# Side-chain replacements in a minibinder against a phage tail assembly protein

The starting design was a 65-residue helical minibinder that laid its second and third helices against a phage tail assembly protein from Chitinibacteraceae. Every structure and binding outcome described here was computed, not measured.

Target sequence: MAEVTKDAKSGGETNSGQSLIKRLMYGVEFDGKLHSEFDLRLPTMGDNIAVFQALPEASGMEVHVSVIARCLTRLGEIPVDVLSSPGWLAERLVDDDYDLLSAAILEAKKKRKEQNSASLVSDATI

Starting binder sequence: MTRAERIIALLDAIEREDPGMELFADIMDSMRAEARAHGELSPLAEQLFQLMAAMYERYRRRRAQ

Predicted complex (target, then binder):
């Protein structure tokens, strides 16, 4: 279940927005505990290229999960070096949680694009 | 077929046939736009396109078996 609740701030500015707590529906098991709260950064072209180079025989789904793993800056208390281990997340992420993370990345891209378009309109000379 | 037409056709096929590639929809749209405008892709986009093309060719061969 994707649950919407207020999260602790990250990022450093006191006034900046809080966002909804990002939580997986089922979570990922690590060290006897389910971990559900996550943070993402946007993927870069370097992330995309690195994943396709590393997984030349992969399907688009395997590539997608691998890009998500590179972008996942936090999942509960799971150490980042475990999260980034090749194949680790793909073996443990429930399919509905993959859909949720996929949608979260797409939404973050859309939001940044909308913010940029609003800025351009405010600066436009035509 | 021109190079631009081949690029666009391949991207359309990838997007239609491999649902995991929806993550890359904005990138594929940008590639289509570059191909239409310039007949070719920038070096970084070209590198990614060739990797996507190779992946799709392998996917298609597996389906044909």
């Amino acid at each position: 279940m994707a649950e919407v609740t207020k999260d602790a701030k990250s990022g450093g500015e006191t006034n900046s927005g809080q966002s909804l707590i990002k939580r997986l529906m089922y979570g990922v098991e690590f060290d006897g505990k389910l971990h559900s709260e996550f943070d993402l950064r946007l993927p870069t072209m370097g992330d995309n290229i690195a994943v396709f180079q590393a997984l030349p025989e992969a399907s688009g789904m395997e590539v997608h999960v691998s890009v998500i793993a590179r972008c996942l800056t936090r999942l509960g208390e799971i150490p980042v070096d475990v999260l980034s281990s090749p194949g680790w997340l793909a073996e443990r992420l429930v399919d509905d949680d993959y859909d949720l993370l996929s949608a979260a990345i797409l939404e973050a891209k859309k939001k940044r694009k909308e913010q940029n378009s609003a800025s351009l309109v405010s600066d436009a000379t035509i | 077929m021109t190079r631009a037409e081949r690029i666009i056709a391949l991207l359309d096929a990838i997007e239609r046939e491999d649902p995991g590639m929806e993550l890359f929809a904005d990138i594929m749209d940008s590639m289509r736009a570059e191909a239409r405008a310039h007949g070719e892709l920038s070096p970084l986009a070209e590198q990614l396109f060739q990797l996507m093309a190779a992946m799709y060719e392998r996917y298609r061969r597996r389906r044909a078996q």

Binder Met21, Phe24, Leu48, Leu51, Met52 and Met55 surrounded target Phe52, while binder Ile27, Leu44 and Gln47 covered the patch formed by target Met45 and Ile49. At the rim, binder Arg58 paired with target Glu57. This design was the first reference, the best design so far against which a variant was compared.

## L48Y

The complex bearing L48Y was predicted to be looser than that of the reference. Leu48, in binder helix 3, had nestled among target Met45, Asn48, Ile49 and Phe52, whereas the variant could not be placed reliably. A bulky aromatic ring probably fitted this recess poorly, and leucine was retained.

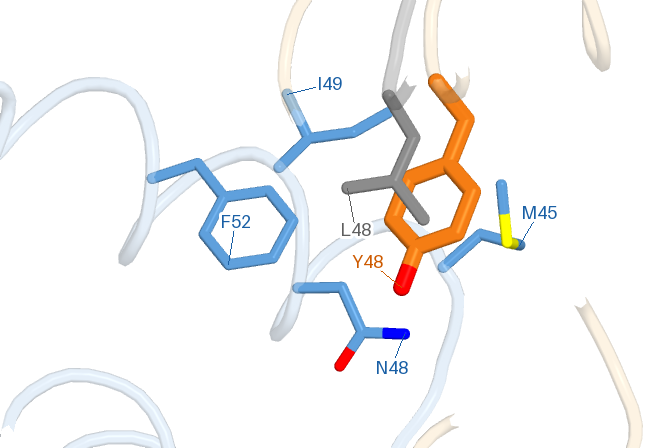
L48Y, with the old side chain in gray, the new one in orange, and target Met45, Asn48, Ile49 and Phe52 in blue. Each close-up shows one of several predicted models, with close polar atoms joined by dashes; the discussion ignores those that don't recur across predictions.

## S30E and M52W

Computed binding strength was higher with S30E and M52W, and this variant became the reference. Binder position 30, in helix 2, made no lasting target contact before or after. In helix 3, Trp52 lay against target Phe52 as methionine had. Nearby contacts rearranged: binder Leu23 exchanged target Val67 for Met61, and target Gly60 met binder Phe24 instead of Asp18 and Met21. Broader aromatic packing may have helped, but neither replacement was tested alone.

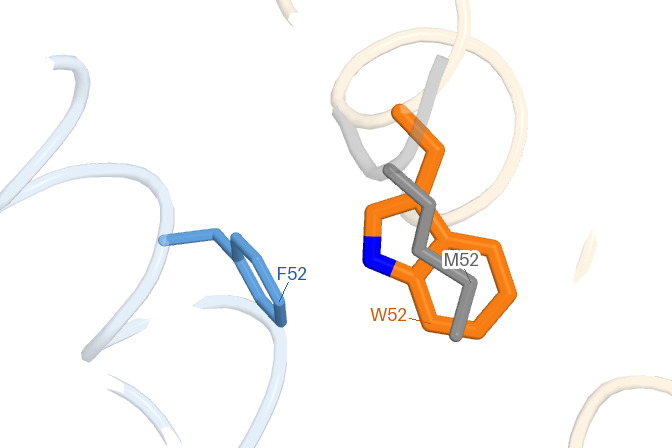
M52W beside target Phe52.

## M31K

Bearing M31K, the binder was expected to bind far less strongly, and the replacement was dropped. Met31, in binder helix 2, had only grazed target Met45, yet the variant had no dependable binding position. So slight a contact explained little; methionine may instead have supported hydrophobic packing within the binder.

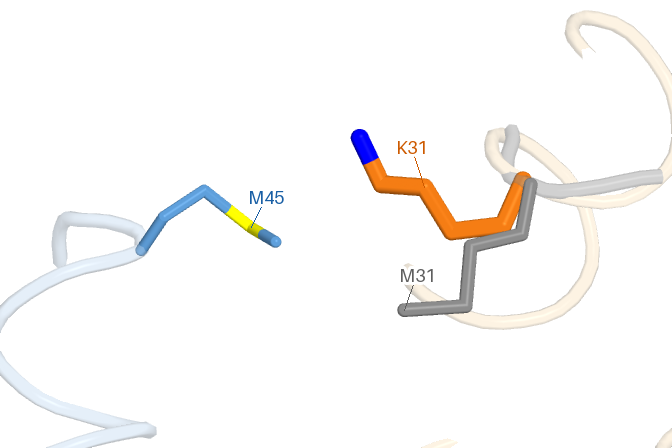
M31K near target Met45, with the variant superposed on the earlier design's pose.

## F24L and W52F

Together, F24L and W52F appeared to impair predicted binding severely, and neither was kept. Binder Phe24 had reached from helix 2 to target Phe52, Gly60, Val63 and His64, and binder Trp52 had also met target Phe52. The variant's placement was uncertain. Shrinking both side chains plausibly left the central interface underfilled, although their effects could not be separated.

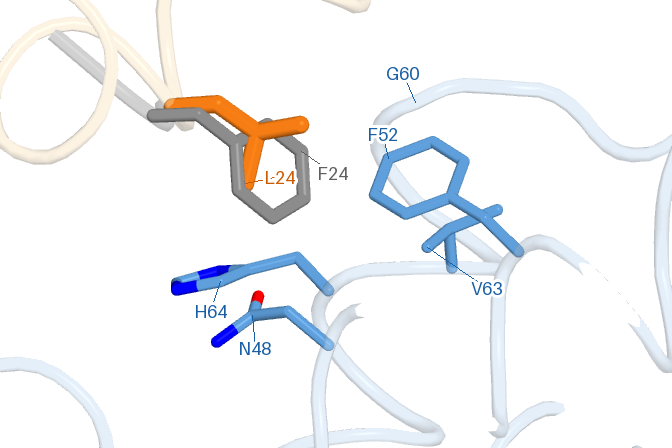
F24L among target Asn48, Phe52, Gly60, Val63 and His64, with the variant overlaid on the earlier pose.

## Q47L

The binder with Q47L was a far weaker predicted hit than the reference, which stood. Gln47, in binder helix 3, had rested on target Ile49. Although leucine would ordinarily suit such a neighbor, no convincing complex emerged. A polar group may be useful at this edge, but the contacts did not establish why.

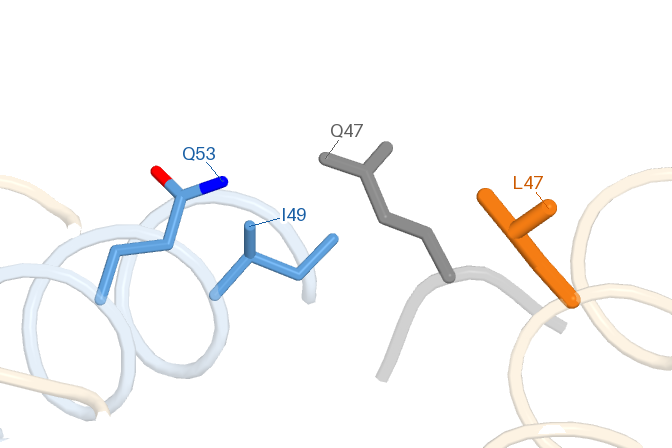
Q47L near target Ile49 and Gln53, with the variant placed on the earlier pose.

## D26P and L44E

When the binder took on D26P and L44E, its modelled engagement was greatly impaired, and the pair was discarded. Asp26 in binder helix 2 had formed a salt bridge with target Lys109, and Leu44 in helix 3 had covered target Met45 and Ile49. No trustworthy arrangement remained. Proline removes that charge and tends to disrupt helices, but this variant alone could not apportion the loss.

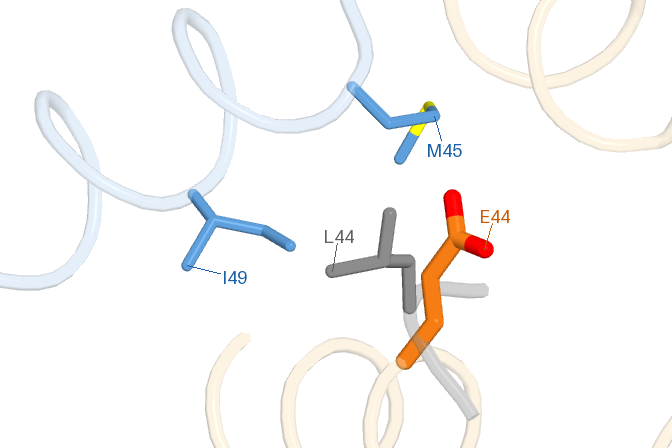
L44E beside target Met45 and Ile49.

## M31Q

The complex bearing M31Q was predicted to be far looser, leaving the reference unchanged. Binder Met31 had lightly brushed target Met45; with glutamine, the binder's position was unresolved. Since a neutral polar residue fared badly, as lysine had, lost hydrophobic character seemed a better explanation than charge alone.

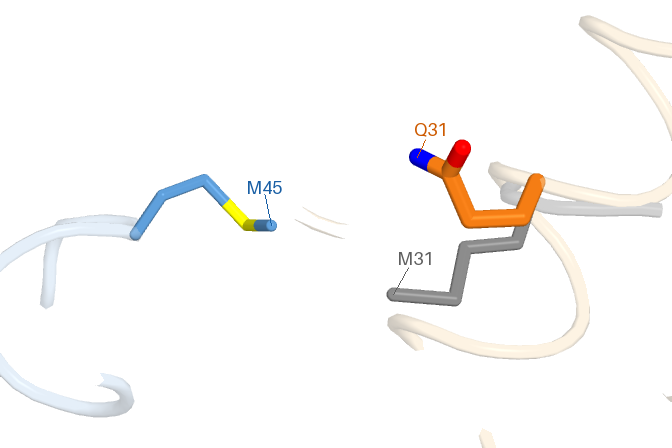
M31Q near target Met45, with the variant aligned to the earlier pose.

## L44E

Computed binding strength with L44E alone was far higher, and this variant became the reference. Binder Glu44 still lay against target Met45, though in this model it lacked leucine's contact with target Ile49. The contacts did not explain the gain. Glutamate's methylene groups may have preserved some packing while its carboxylate faced water. The result also implicated D26P in the earlier paired loss.

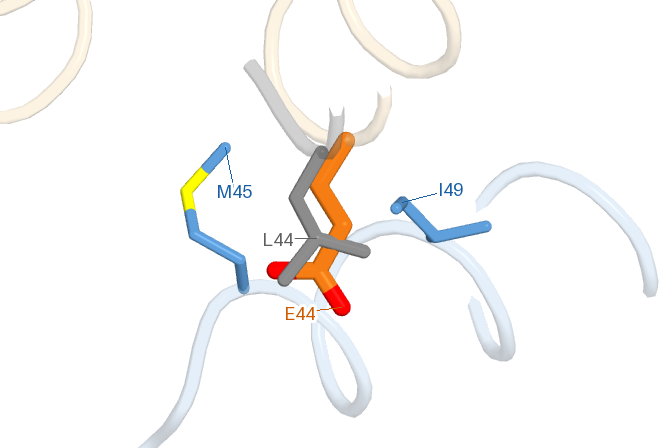
L44E with target Met45 and Ile49.

## M55R

Bearing M55R, the binder was expected to bind more strongly, and the replacement was carried forward. Arg55, in binder helix 3, preserved methionine's packing against target Phe52 and added a hydrogen bond to the backbone of target Ala58. Arginine probably suited this boundary by offering a hydrocarbon stem to the ring and a polar tip to the loop.

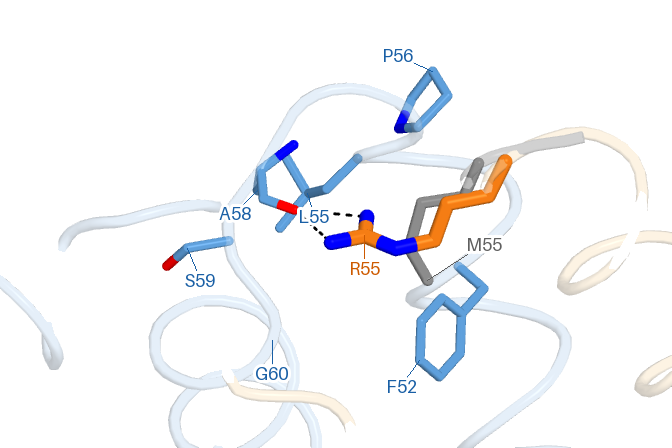
M55R amid target Phe52, Leu55, Pro56, Ala58, Ser59 and Gly60.

## A25S

A25S appeared to have no effect on predicted binding and was not adopted. Neither alanine nor serine at this site in binder helix 2 touched the target consistently, so the added hydroxyl presumably had little to contribute.

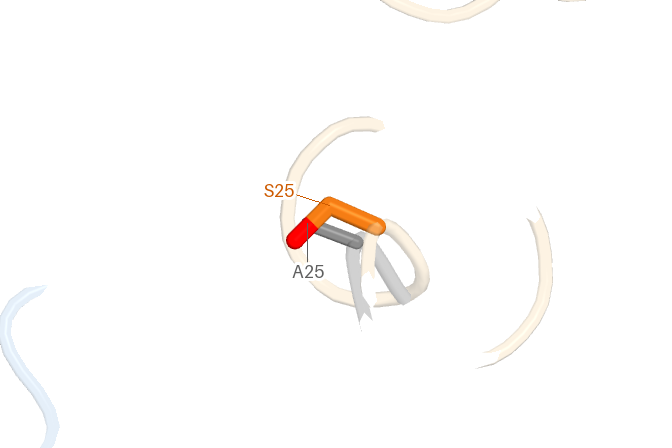
A25S, with no target residue near enough to be drawn.

## A45R

The binder with A45R was predicted to be a comparable hit to the reference, which was retained. Both side chains merely skimmed target Met45 from binder helix 3. Binder Glu44, which touched target Ile49 in the current reference, lost that contact without evident cost.

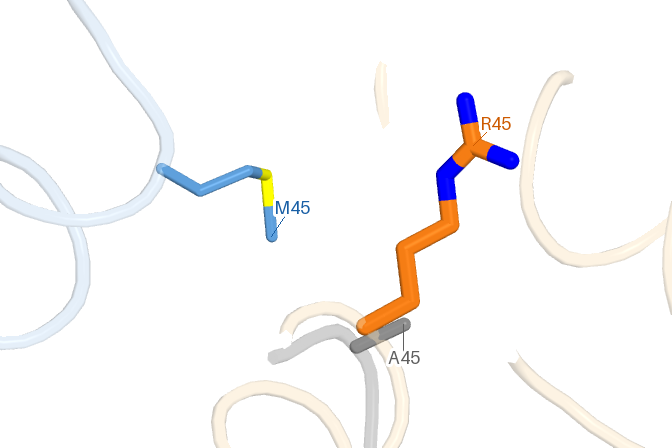
A45R beside target Met45.

## M21W and W52F

When the binder took on M21W and W52F, its modelled engagement was sharply impaired, and both were rejected. The new rings, in helices 2 and 3, met target Phe52 as their predecessors had, but the backbone hydrogen bond between binder Pro19 and target Gly60 disappeared. Redistributing bulk may have displaced that binder loop; neither replacement could be blamed individually.

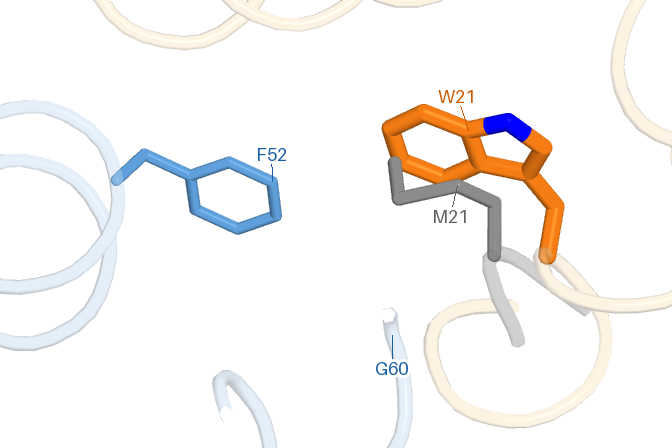
M21W near target Phe52 and Gly60.

## L48F

The complex bearing L48F was predicted to be looser, so leucine stayed. Binder Phe48 retained target Met45, Asn48, Ile49 and Phe52 as neighbors, but other contacts shifted. Target Gly60 lost its hydrogen bond to binder Pro19 and met binder Met21 instead of Phe24. As with tyrosine, the ring seemed too bulky for this recess.

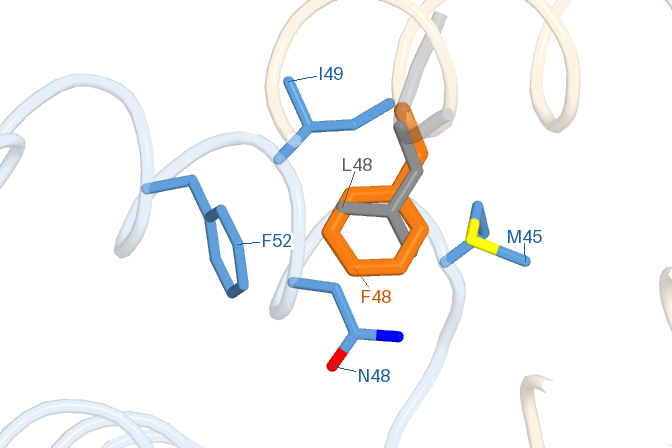
L48F among target Met45, Asn48, Ile49 and Phe52.

## L51A and R55Y

Computed binding strength with L51A and R55Y, both in helix 3, was far lower, and the reference stood. Binder Leu51 had covered target Ile49 and Gln53, whereas alanine met target Phe52. Binder Tyr55 contacted target Phe52, Ser59, Gly60 and Val63, hydrogen-bonding to the backbone of Gly60 rather than Ala58. The binder shifted, its Pro19 hydrogen bond broke, and its Leu23 left target Met61 for Ile68, Ser102 and Ile105. The new contacts apparently did not compensate, though each replacement's share remained unknown.

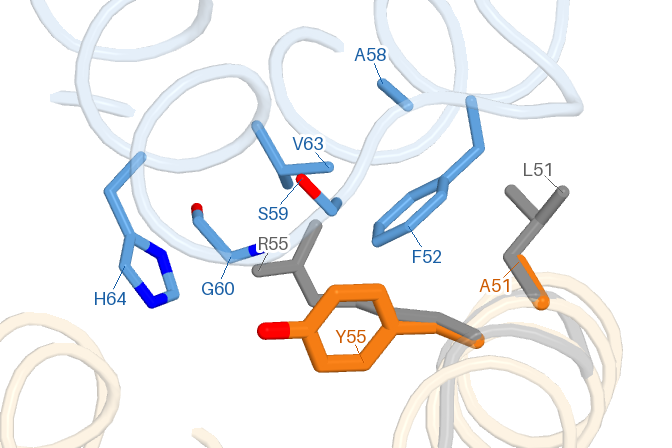
R55Y and L51A near target Phe52, Ala58, Ser59, Gly60, Val63 and His64, with the old binder superposed on the new pose.

## M21T and I27Y

Bearing M21T and I27Y in helix 2, the binder was expected to bind far less strongly, and neither was kept. Binder Tyr27 packed against target Met45 and hydrogen-bonded to its backbone, where isoleucine had made only glancing contact. However, binder Thr21 scarcely reached target Phe52, which methionine had covered, and binder Pro19 lost its bond to target Gly60. Central losses may have outweighed the peripheral gain, but the replacements were not separated.

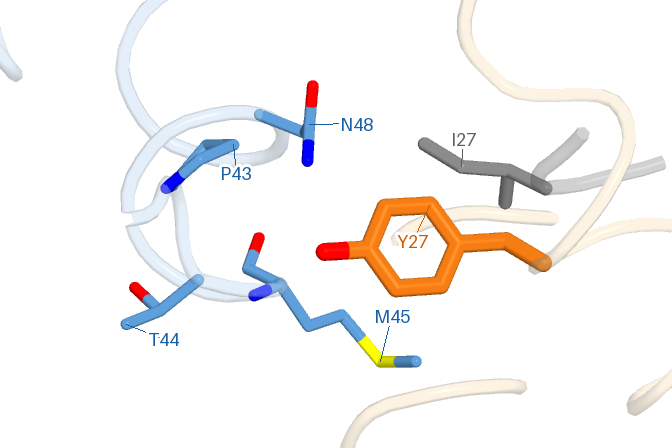
I27Y beside target Pro43, Thr44, Met45 and Asn48.

## R55E

R55E appeared to impair predicted binding greatly and was discarded. Binder Glu55 still touched target Phe52 but could not donate arginine's hydrogen bond to target Ala58, and its charge may have been repelled by nearby target Glu57. The binder moved, separating its Pro19, Met21 and Leu23 from target Gly60, Phe52 and Met61, respectively.

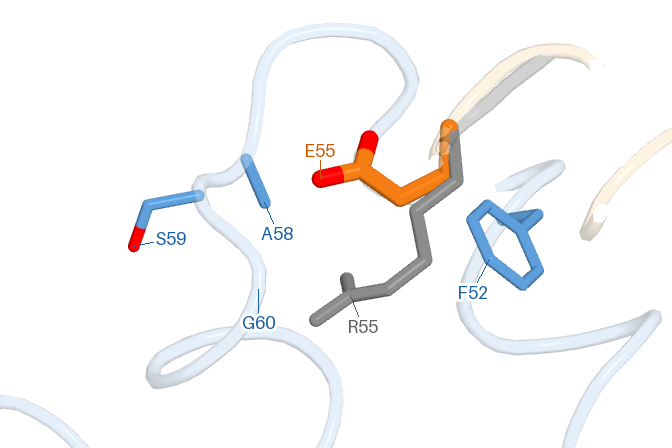
R55E near target Phe52, Ala58, Ser59 and Gly60, with the old binder overlaid on the new pose.

## The design carrying S30E, L44E, M52W and M55R

The best design combined S30E, L44E, M52W and M55R. It had a confidently modelled interface and was predicted to bind far more strongly than the starting design.

Final binder sequence: MTRAERIIALLDAIEREDPGMELFADIMDEMRAEARAHGELSPEAEQLFQLWAARYERYRRRRAQ

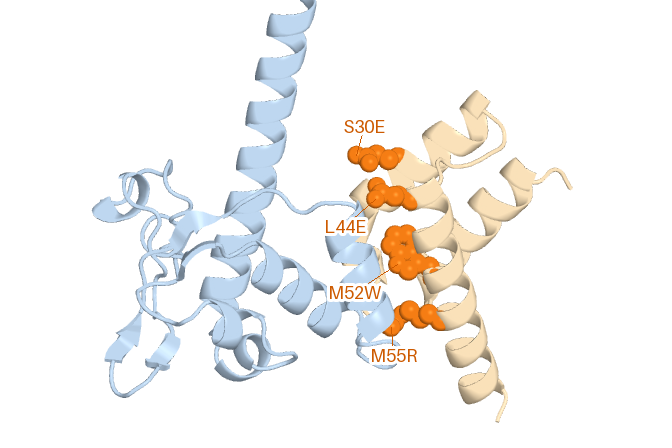
The whole final complex, with the target pale blue, the binder pale orange, and side chains differing from the start as orange spheres.

The predictions favored a hydrophobic enclosure for target Phe52, built from binder Met21, Phe24, Leu48 and Trp52, with Leu51 alongside on target Ile49 and Gln53. Leucine was preferred to aromatic rings at binder position 48; evidence for the other enclosing residues came from paired replacements.

At the rim, the predictions favored binder Glu44 and Gln47 over leucine, and Arg55 for both packing and hydrogen bonding. The best design also kept salt bridges from binder Asp26 to target Lys109 and from binder Arg58 and Arg62 to target Glu57.

The models argued against polar replacements for binder Met31, an acid at position 55 and, probably, proline at position 26. They also disfavored gaining contacts at the expense of the backbone hydrogen bond between binder Pro19 and target Gly60, whose loss repeatedly accompanied weaker predicted binding.